Mutating a minibinder against a Gordonia UspA domain-containing protein

Target, the UspA domain-containing protein from Gordonia: MTFRPPHHSRRWESFGPWIRPPGNGPIILGCNGSDASTQAIQAARDWVTGLDVVLVTATTGRHRLGHSTVMHDALKADAYLLTDAAITDEHLRSAREAMLRAGATSVRVVTDLGDPVTVLSGVAARLGAEVVVVGMNRRPSWLARALRRRIDDDIGLVVTDGTTHLRARRGAGAVATRRPATIPQVGLAHP

Starting binder: DEEDILEALQELYDFFASSAKRKGRPFDPEEGARKALMMVLYEFLGAPNFNPDYFGDDYDLAFDY

The two are predicted to dock like this:
């Protein structure tokens, strides 16, 4: 039996139908070959029509290749097709094809050096993303909470397990405004 | 905020304990707590000089995104 941690609803809001983001920035999808990223990619097929998509994978450095690949030692002679890198490459290729078939305007693949939270938040800021999408296992993980803290407030964050879709609650009054050119002294009685 | 960090510490500690069990390794609670704290420093607080060696072979399994 899986129970839910208390009070996630203050930080996350479920949603049903996808609403296209209002800006022109890309949608970023975390994509590392995990079950969570597979489920998130499947859900995103309903969301990417007419959008620019960026698939993002973090790598932690080449000198650490194989440190978590005990299965690869058992199959060393033929292991190049079963390595973590080869599995991730096939997942990226499959995800790219799926996004194109779903009607994405463009699909880029970005692989950056670093931990996933730093990479995803950094790519989102660098590309002016509208939203970052990552997977979850029934509820937002510690990684999703770290992303919520680290991603700029004007960039959306979505977590999904393919069935339940959650968006991070954003800071008050920041929903539509990313960066006014010069801060106009707009009335604060809004809405 | 503090609540998110405390929940993350517990979740990460439990992850490292579960990982040791799955791999048939004895679990050292002090090492688990240290790994959880380091992950929070890097991932929540953006500490520089990230070094995955701190986490041994658990690192790639911690990230499901």
């Amino acid at each position: 039996m899986t129970f839910r941690p208390p009070h996630h609803s203050r930080r996350w809001e479920s949603f049903g139908p996808w609403i296209r983001p209002p800006g022109n920035g890309p949608i970023i999808l975390g994509c590392n070959g995990s079950d969570a990223s597979t489920q998130a990619i499947q859900a995103a097929r309903d969301w990417v029509t007419g959008l620019d998509v960026v698939l993002v994978t973090a790598t932690t450095g080449r000198h650490r290749l194989g440190h978590s690949t005990v299965m690869h030692d058992a199959l060393k002679a033929d292991a190049y097709l079963l390595t973590d890198a080869a599995i991730t490459d096939e997942h990226l290729r499959s995800a790219r094809e799926a996004m194109l078939r779903a009607g994405a305007t463009s699909v880029r693949v970005v692989t950056d050096l670093g931990d996933p939270v730093t990479v995803l938040s950094g790519v989102a800021a660098r590309l002016g993303a509208e939203v970052v999408v990552v997977g979850m296992n029934r509820r937002p993980s510690w990684l999703a909470r770290a992303l919520r803290r680290r991603i700029d407030d004007d960039i959306g964050l979505v977590v999904t397990d393919g069935t339940t879709h959650l968006r991070a609650r954003r800071g008050a009054g920041a929903v539509a405004t990313r960066r006014p050119a010069t801060i106009p002294q707009v009335g604060l009685a809004h809405p | 905020d503090e609540e998110d960090i405390l929940e993350a510490l517990q979740e990460l500690y439990d992850f490292f304990a579960s990982s040791a069990k799955r791999k048939g390794r004895p679990f050292d609670p002090e090492e688990g707590a240290r790994k959880a704290l380091m992950m929070v420093l890097y991932e929540f607080l953006g500490a520089p000089n990230f070094n995955p060696d701190y986490f041994g072979d658990d690192y790639d399994l911690a990230f499901d995104y």

All structures and binding effects described here were computed, not measured.

Trial 1. E11F+D53P+Y59R was made on the starting binder, the first reference. Binder E11 had paired with target R145 and contacted S141 and W142, Y59 had rested on target T60, and D53 had no stable contact. The combination was predicted to weaken the complex greatly. No reliable pose emerged; losing the salt bridge may have contributed, but no mutation could be singled out.

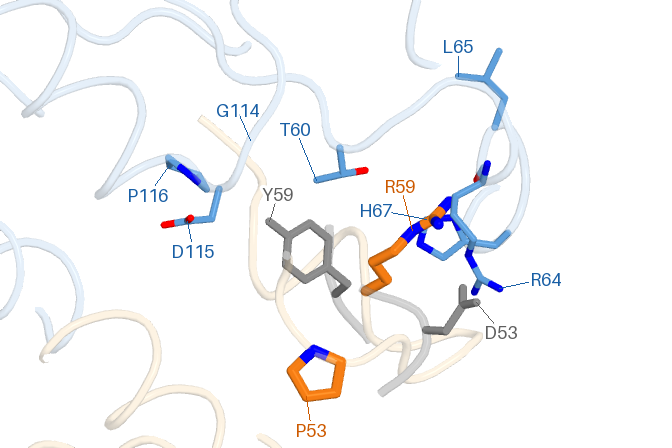
Y59R and D53P on the reference pose near target T60, R64 and D115, with old side chains gray, new ones orange and target residues blue. The close-ups each come from a single predicted structure, whose polar contacts are dashed; the text follows the consensus of the predictions, so the two can differ.

Trial 2. L12F enlarged a residue of the binder's first helix that had packed against target W142. With it, the modelled binder gripped worse. Its placement became uncertain, suggesting that the larger ring fitted poorly among these particular neighbors.

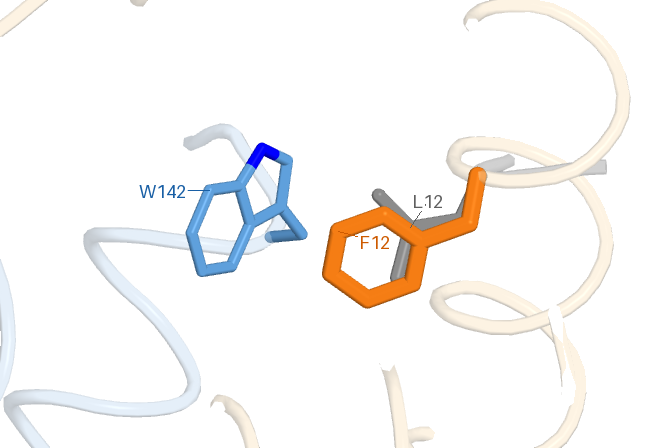
L12F beside target W142.

Trial 3. In F44L+F50K+D53G, binder F44 had lain against target R145, A146 and R149, F50 had touched target D115, and D53 had no lasting partner. Predicted binding weakened sharply. There was no dependable pose to inspect, though removing two aromatic contacts at once was a plausible cause.

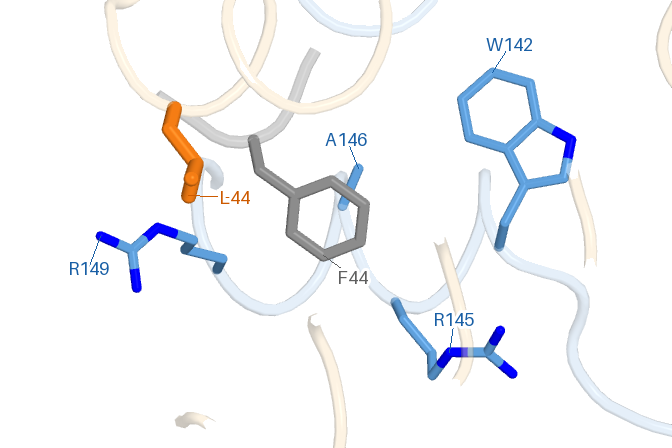
F44L on the reference pose, with target W142, R145, A146 and R149.

Trial 4. Y65R replaced the binder's last residue, which had nestled among target G30, N32, P116, L120, V134 and L143 and hydrogen-bonded to the backbones of A58 and G135. Carrying it, the binder was predicted to bind about like the reference, which was retained. The arginine only grazed target N137, and the binder shifted, making new first-helix contacts with target R145 and W142. These may have offset the vacated, largely hydrophobic pocket.

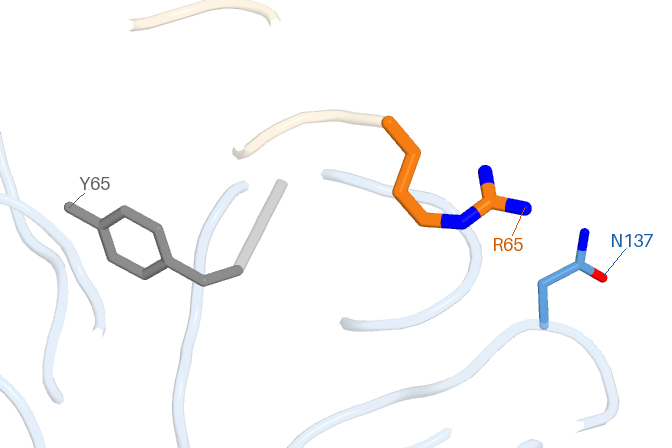
Y65R near target N137, with the old binder laid onto the new pose.

Trial 5. E3Q removed a first-helix charge that had paired with target R10 and R11. Computed affinity stayed near baseline, and the reference stood. Q3 still leaned on target R11, while binder D1 picked up a salt bridge to it, so neighboring acids could apparently cover for one another.

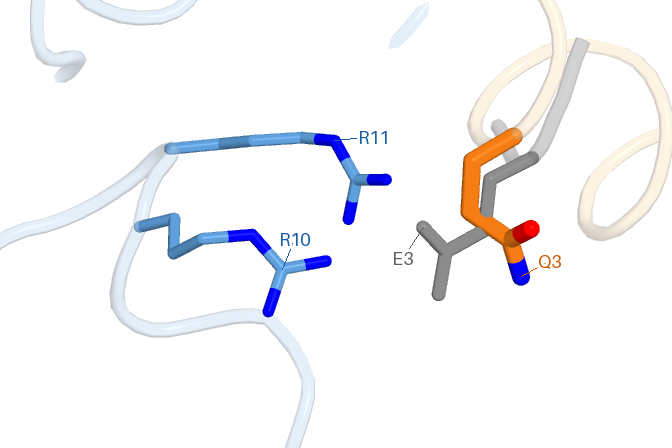
E3Q with target R10 and R11.

Trial 6. D60N neutralized an aspartate in the binder's third helix that had sat close to the like-charged target D84. It left the predicted hold much looser. No trustworthy pose remained, and the contacts did not explain why, since relieving repulsion would ordinarily help.

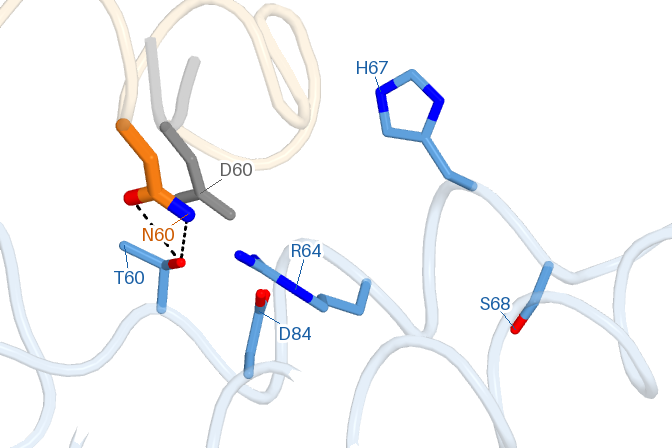
D60N among target T60, R64, H67, S68 and D84.

Trial 7. In E7D+D53E+F63L, binder E7 had paired with target R11, D53 had no steady partner, and F63 had packed on target P116 and W142. These mutations were expected to weaken the complex. D7 lost the salt bridge and merely brushed target R145, E53 found no partner, and L63 kept P116 but lost W142. Shorter reach at binder position 7 or 63 could have been responsible.

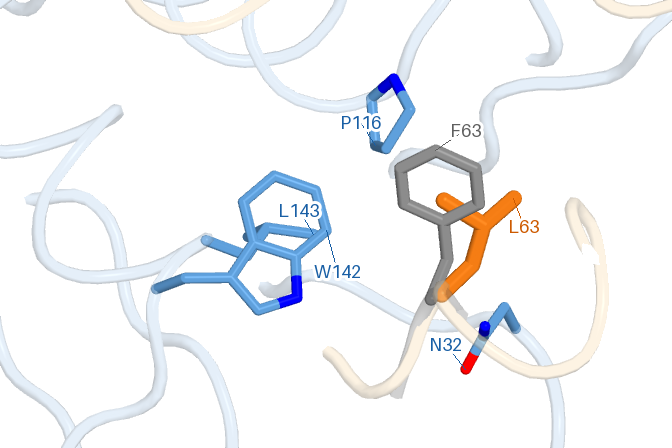
F63L with target N32, P116, W142 and L143.

Trial 8. G46Y put a ring on a binder loop residue that had scarcely reached target R150. The resulting binder gripped worse in the prediction. Y46 made no stable contact, and interactions elsewhere were reshuffled. Glycine permits backbone angles that tyrosine disfavors, so the loop may have needed that freedom.

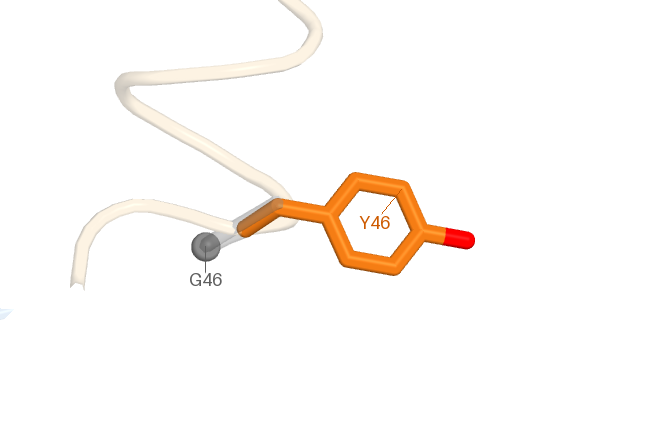
G46Y with the old binder laid onto the new pose and no target residue close enough to draw.

Trial 9. A8R+E11D+M39K altered three binder residues near target W142: A8 had skimmed it, M39 had packed against it, and E11 had contacted it while pairing with target R145. Predicted binding fell steeply. No convincing pose was found. Adding two positive charges near an arginine-rich helix could have hurt, as could shortening the acid.

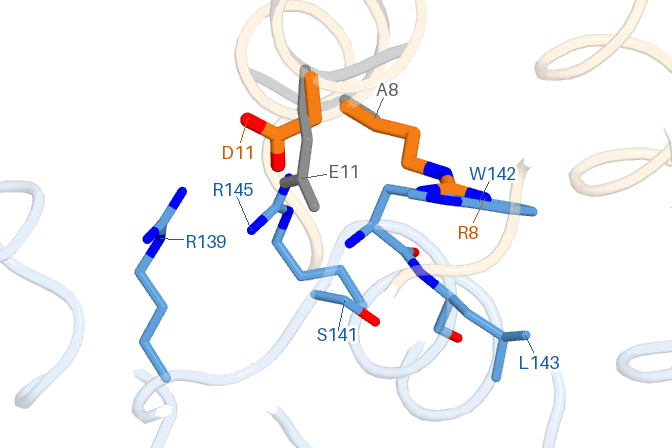
E11D and A8R on the reference pose, with target R139, S141, W142 and R145.

Trial 10. In L12F+G32A+E43F, binder L12 had touched target W142, G32 had no steady contact, and E43 had lain against target V117, W142 and the like-charged D115. This binder was predicted to bind better and became the reference. F12 packed on W142 and F43 on all three of its predecessor's neighbors, while binder Y42 gained a hydrogen bond to target D115 and A62 a backbone one to W142. Replacing a repelled acid with a hydrophobic ring probably helped, and alanine may have steadied the second helix, but neither was tested separately. Since L12F alone had fared worse, its effect seemed to depend on context.

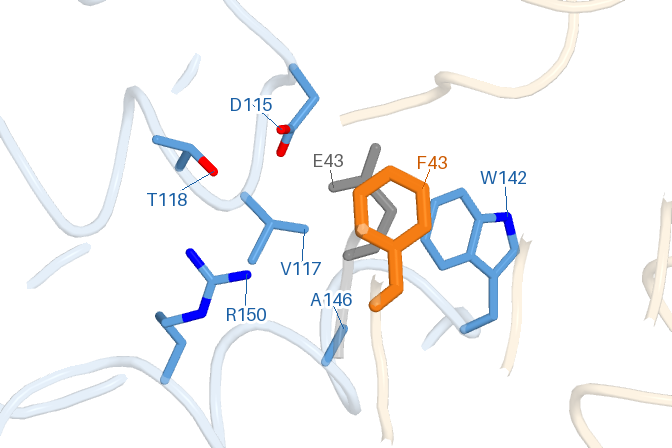
E43F with target D115, V117, T118 and W142.

Trial 11. In F43Q+L61A+D64V, binder F43 had covered target D115, V117 and W142, L61 had no stable contact, and D64 had hydrogen-bonded to target S34 and the A36 backbone. Computed affinity dropped far below the reference's. Q43 kept its packing partners and hydrogen-bonded to D115, but binder Y42 lost its own bond there. V64 gave up both of the aspartate's bonds, forming a backbone one to target S141. The lost ring, the lost polar anchor or the trimmed leucine might each have mattered.

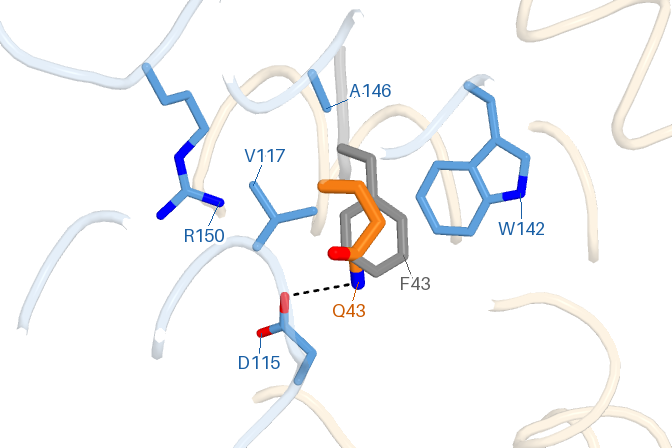
F43Q with target D115, V117, W142, A146 and R150.

Trial 12. D4E lengthened a first-helix acid that had paired with target R11 and R145. It left the modelled hold tighter and was carried into the reference. E4 kept R11 and exchanged R145 for target R148 and R149, although binder E11 lost a salt bridge to target R139. The extra methylene probably let the same charge reach the arginine cluster more comfortably.

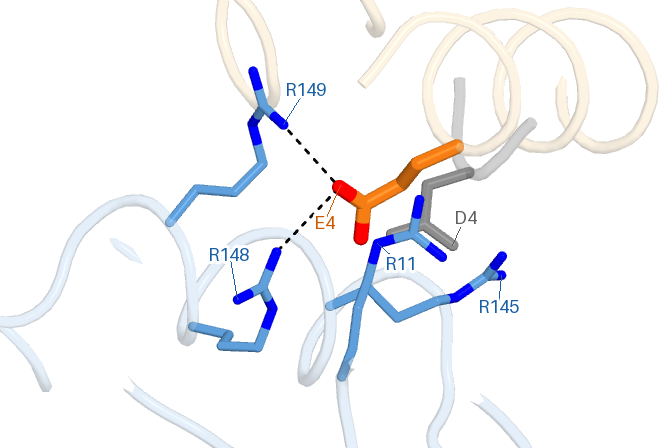
D4E with target R11, R145, R148 and R149.

Trial 13. In L41R+P48E+A62I, binder L41 and P48 had no lasting target contacts, whereas A62 had packed on target W142 and hydrogen-bonded to it through the binder's backbone. The set was expected to weaken the complex substantially. R41 and E48 found no partners, I62 hardly touched W142, and the binder shifted. Crowding at position 62 was one possible cause.

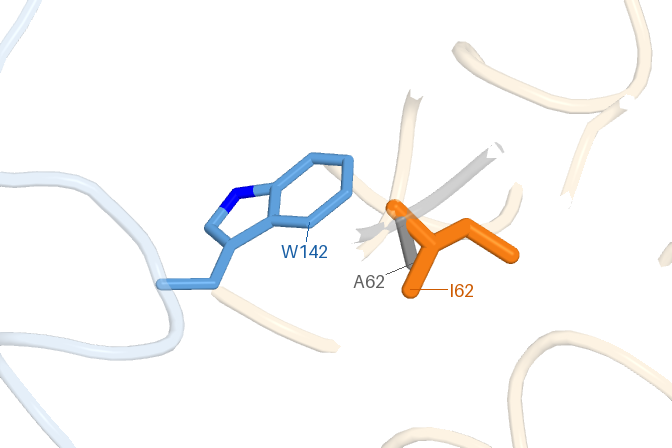
A62I beside target W142, in the triple mutant.

Trial 14. A62I alone replaced that same alanine against target W142. With it, the binder was predicted to grip far worse. Again the backbone hydrogen bond and close packing vanished, and binder Y42 lost a hydrogen bond to target T118. This mutation could therefore account for the previous result, probably because branched isoleucine kept the backbone away from the tryptophan.

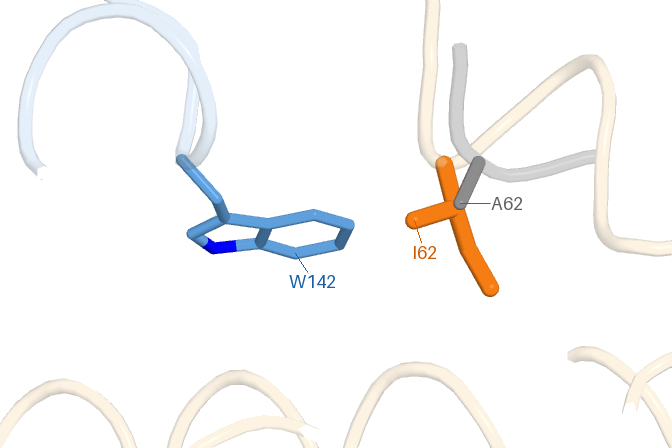
A62I alone, beside target W142.

Trial 15. L61E put a charge at a third-helix position with no steady target contact. Predicted binding weakened. E61 gained no partner, while binder E7 lost its salt bridge to target R145 and Y42 its bond to target T118. The effect looked indirect, perhaps because leucine had supported the binder's own fold.

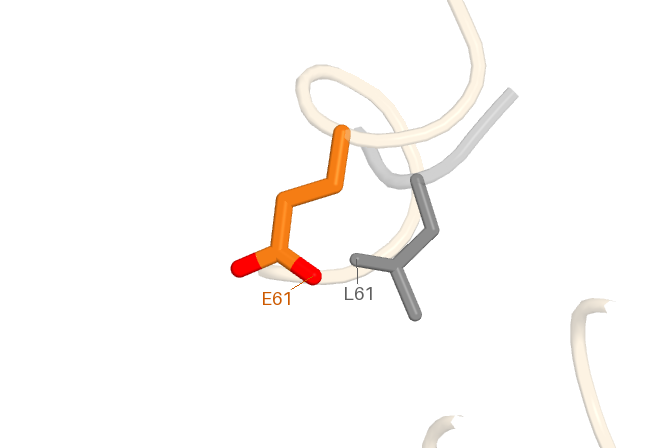
L61E, with no target residue close enough to draw.

The best design was the reference from trial 12, carrying D4E+L12F+G32A+E43F, and it was predicted to bind far better than the start, with a confidently modelled interface.

Final binder: DEEEILEALQEFYDFFASSAKRKGRPFDPEEAARKALMMVLYFFLGAPNFNPDYFGDDYDLAFDY

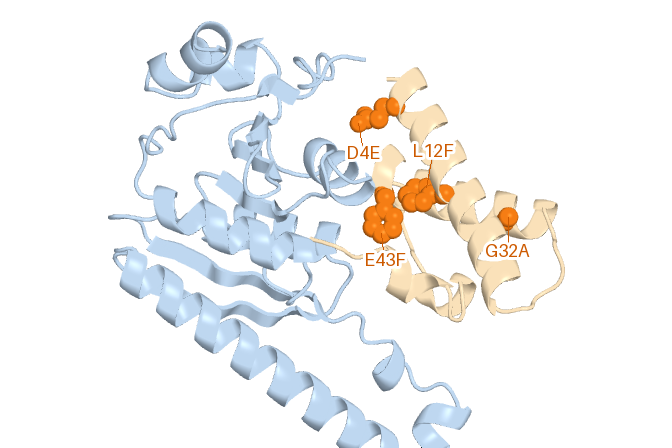
The final complex, with the target pale blue, the binder pale orange and side chains that differ from the start as orange spheres.

The predictions favored a hydrophobic cradle around target W142, built from binder F12, M39, F43, F44 and F63, with a small alanine at 62 allowing a backbone hydrogen bond. They also favored first-helix acids facing the target's arginines: glutamate at 4 for R11, R148 and R149, with E7 and E11 meeting R145. The charge at 3 was dispensable. Binder Y42 and D64 supplied hydrogen bonds, and Y65 filled a pocket, though the binder tolerated its replacement by shifting.

The predictions argued against isoleucine at binder position 62, tyrosine at 46, asparagine at 60, glutamate at 61, and F12 without its accompanying mutations. Less certainly, because these came only in combinations, they favored a ring over an acid beside target D115, and avoiding smaller replacements for the interface phenylalanines or new positive charges near target W142.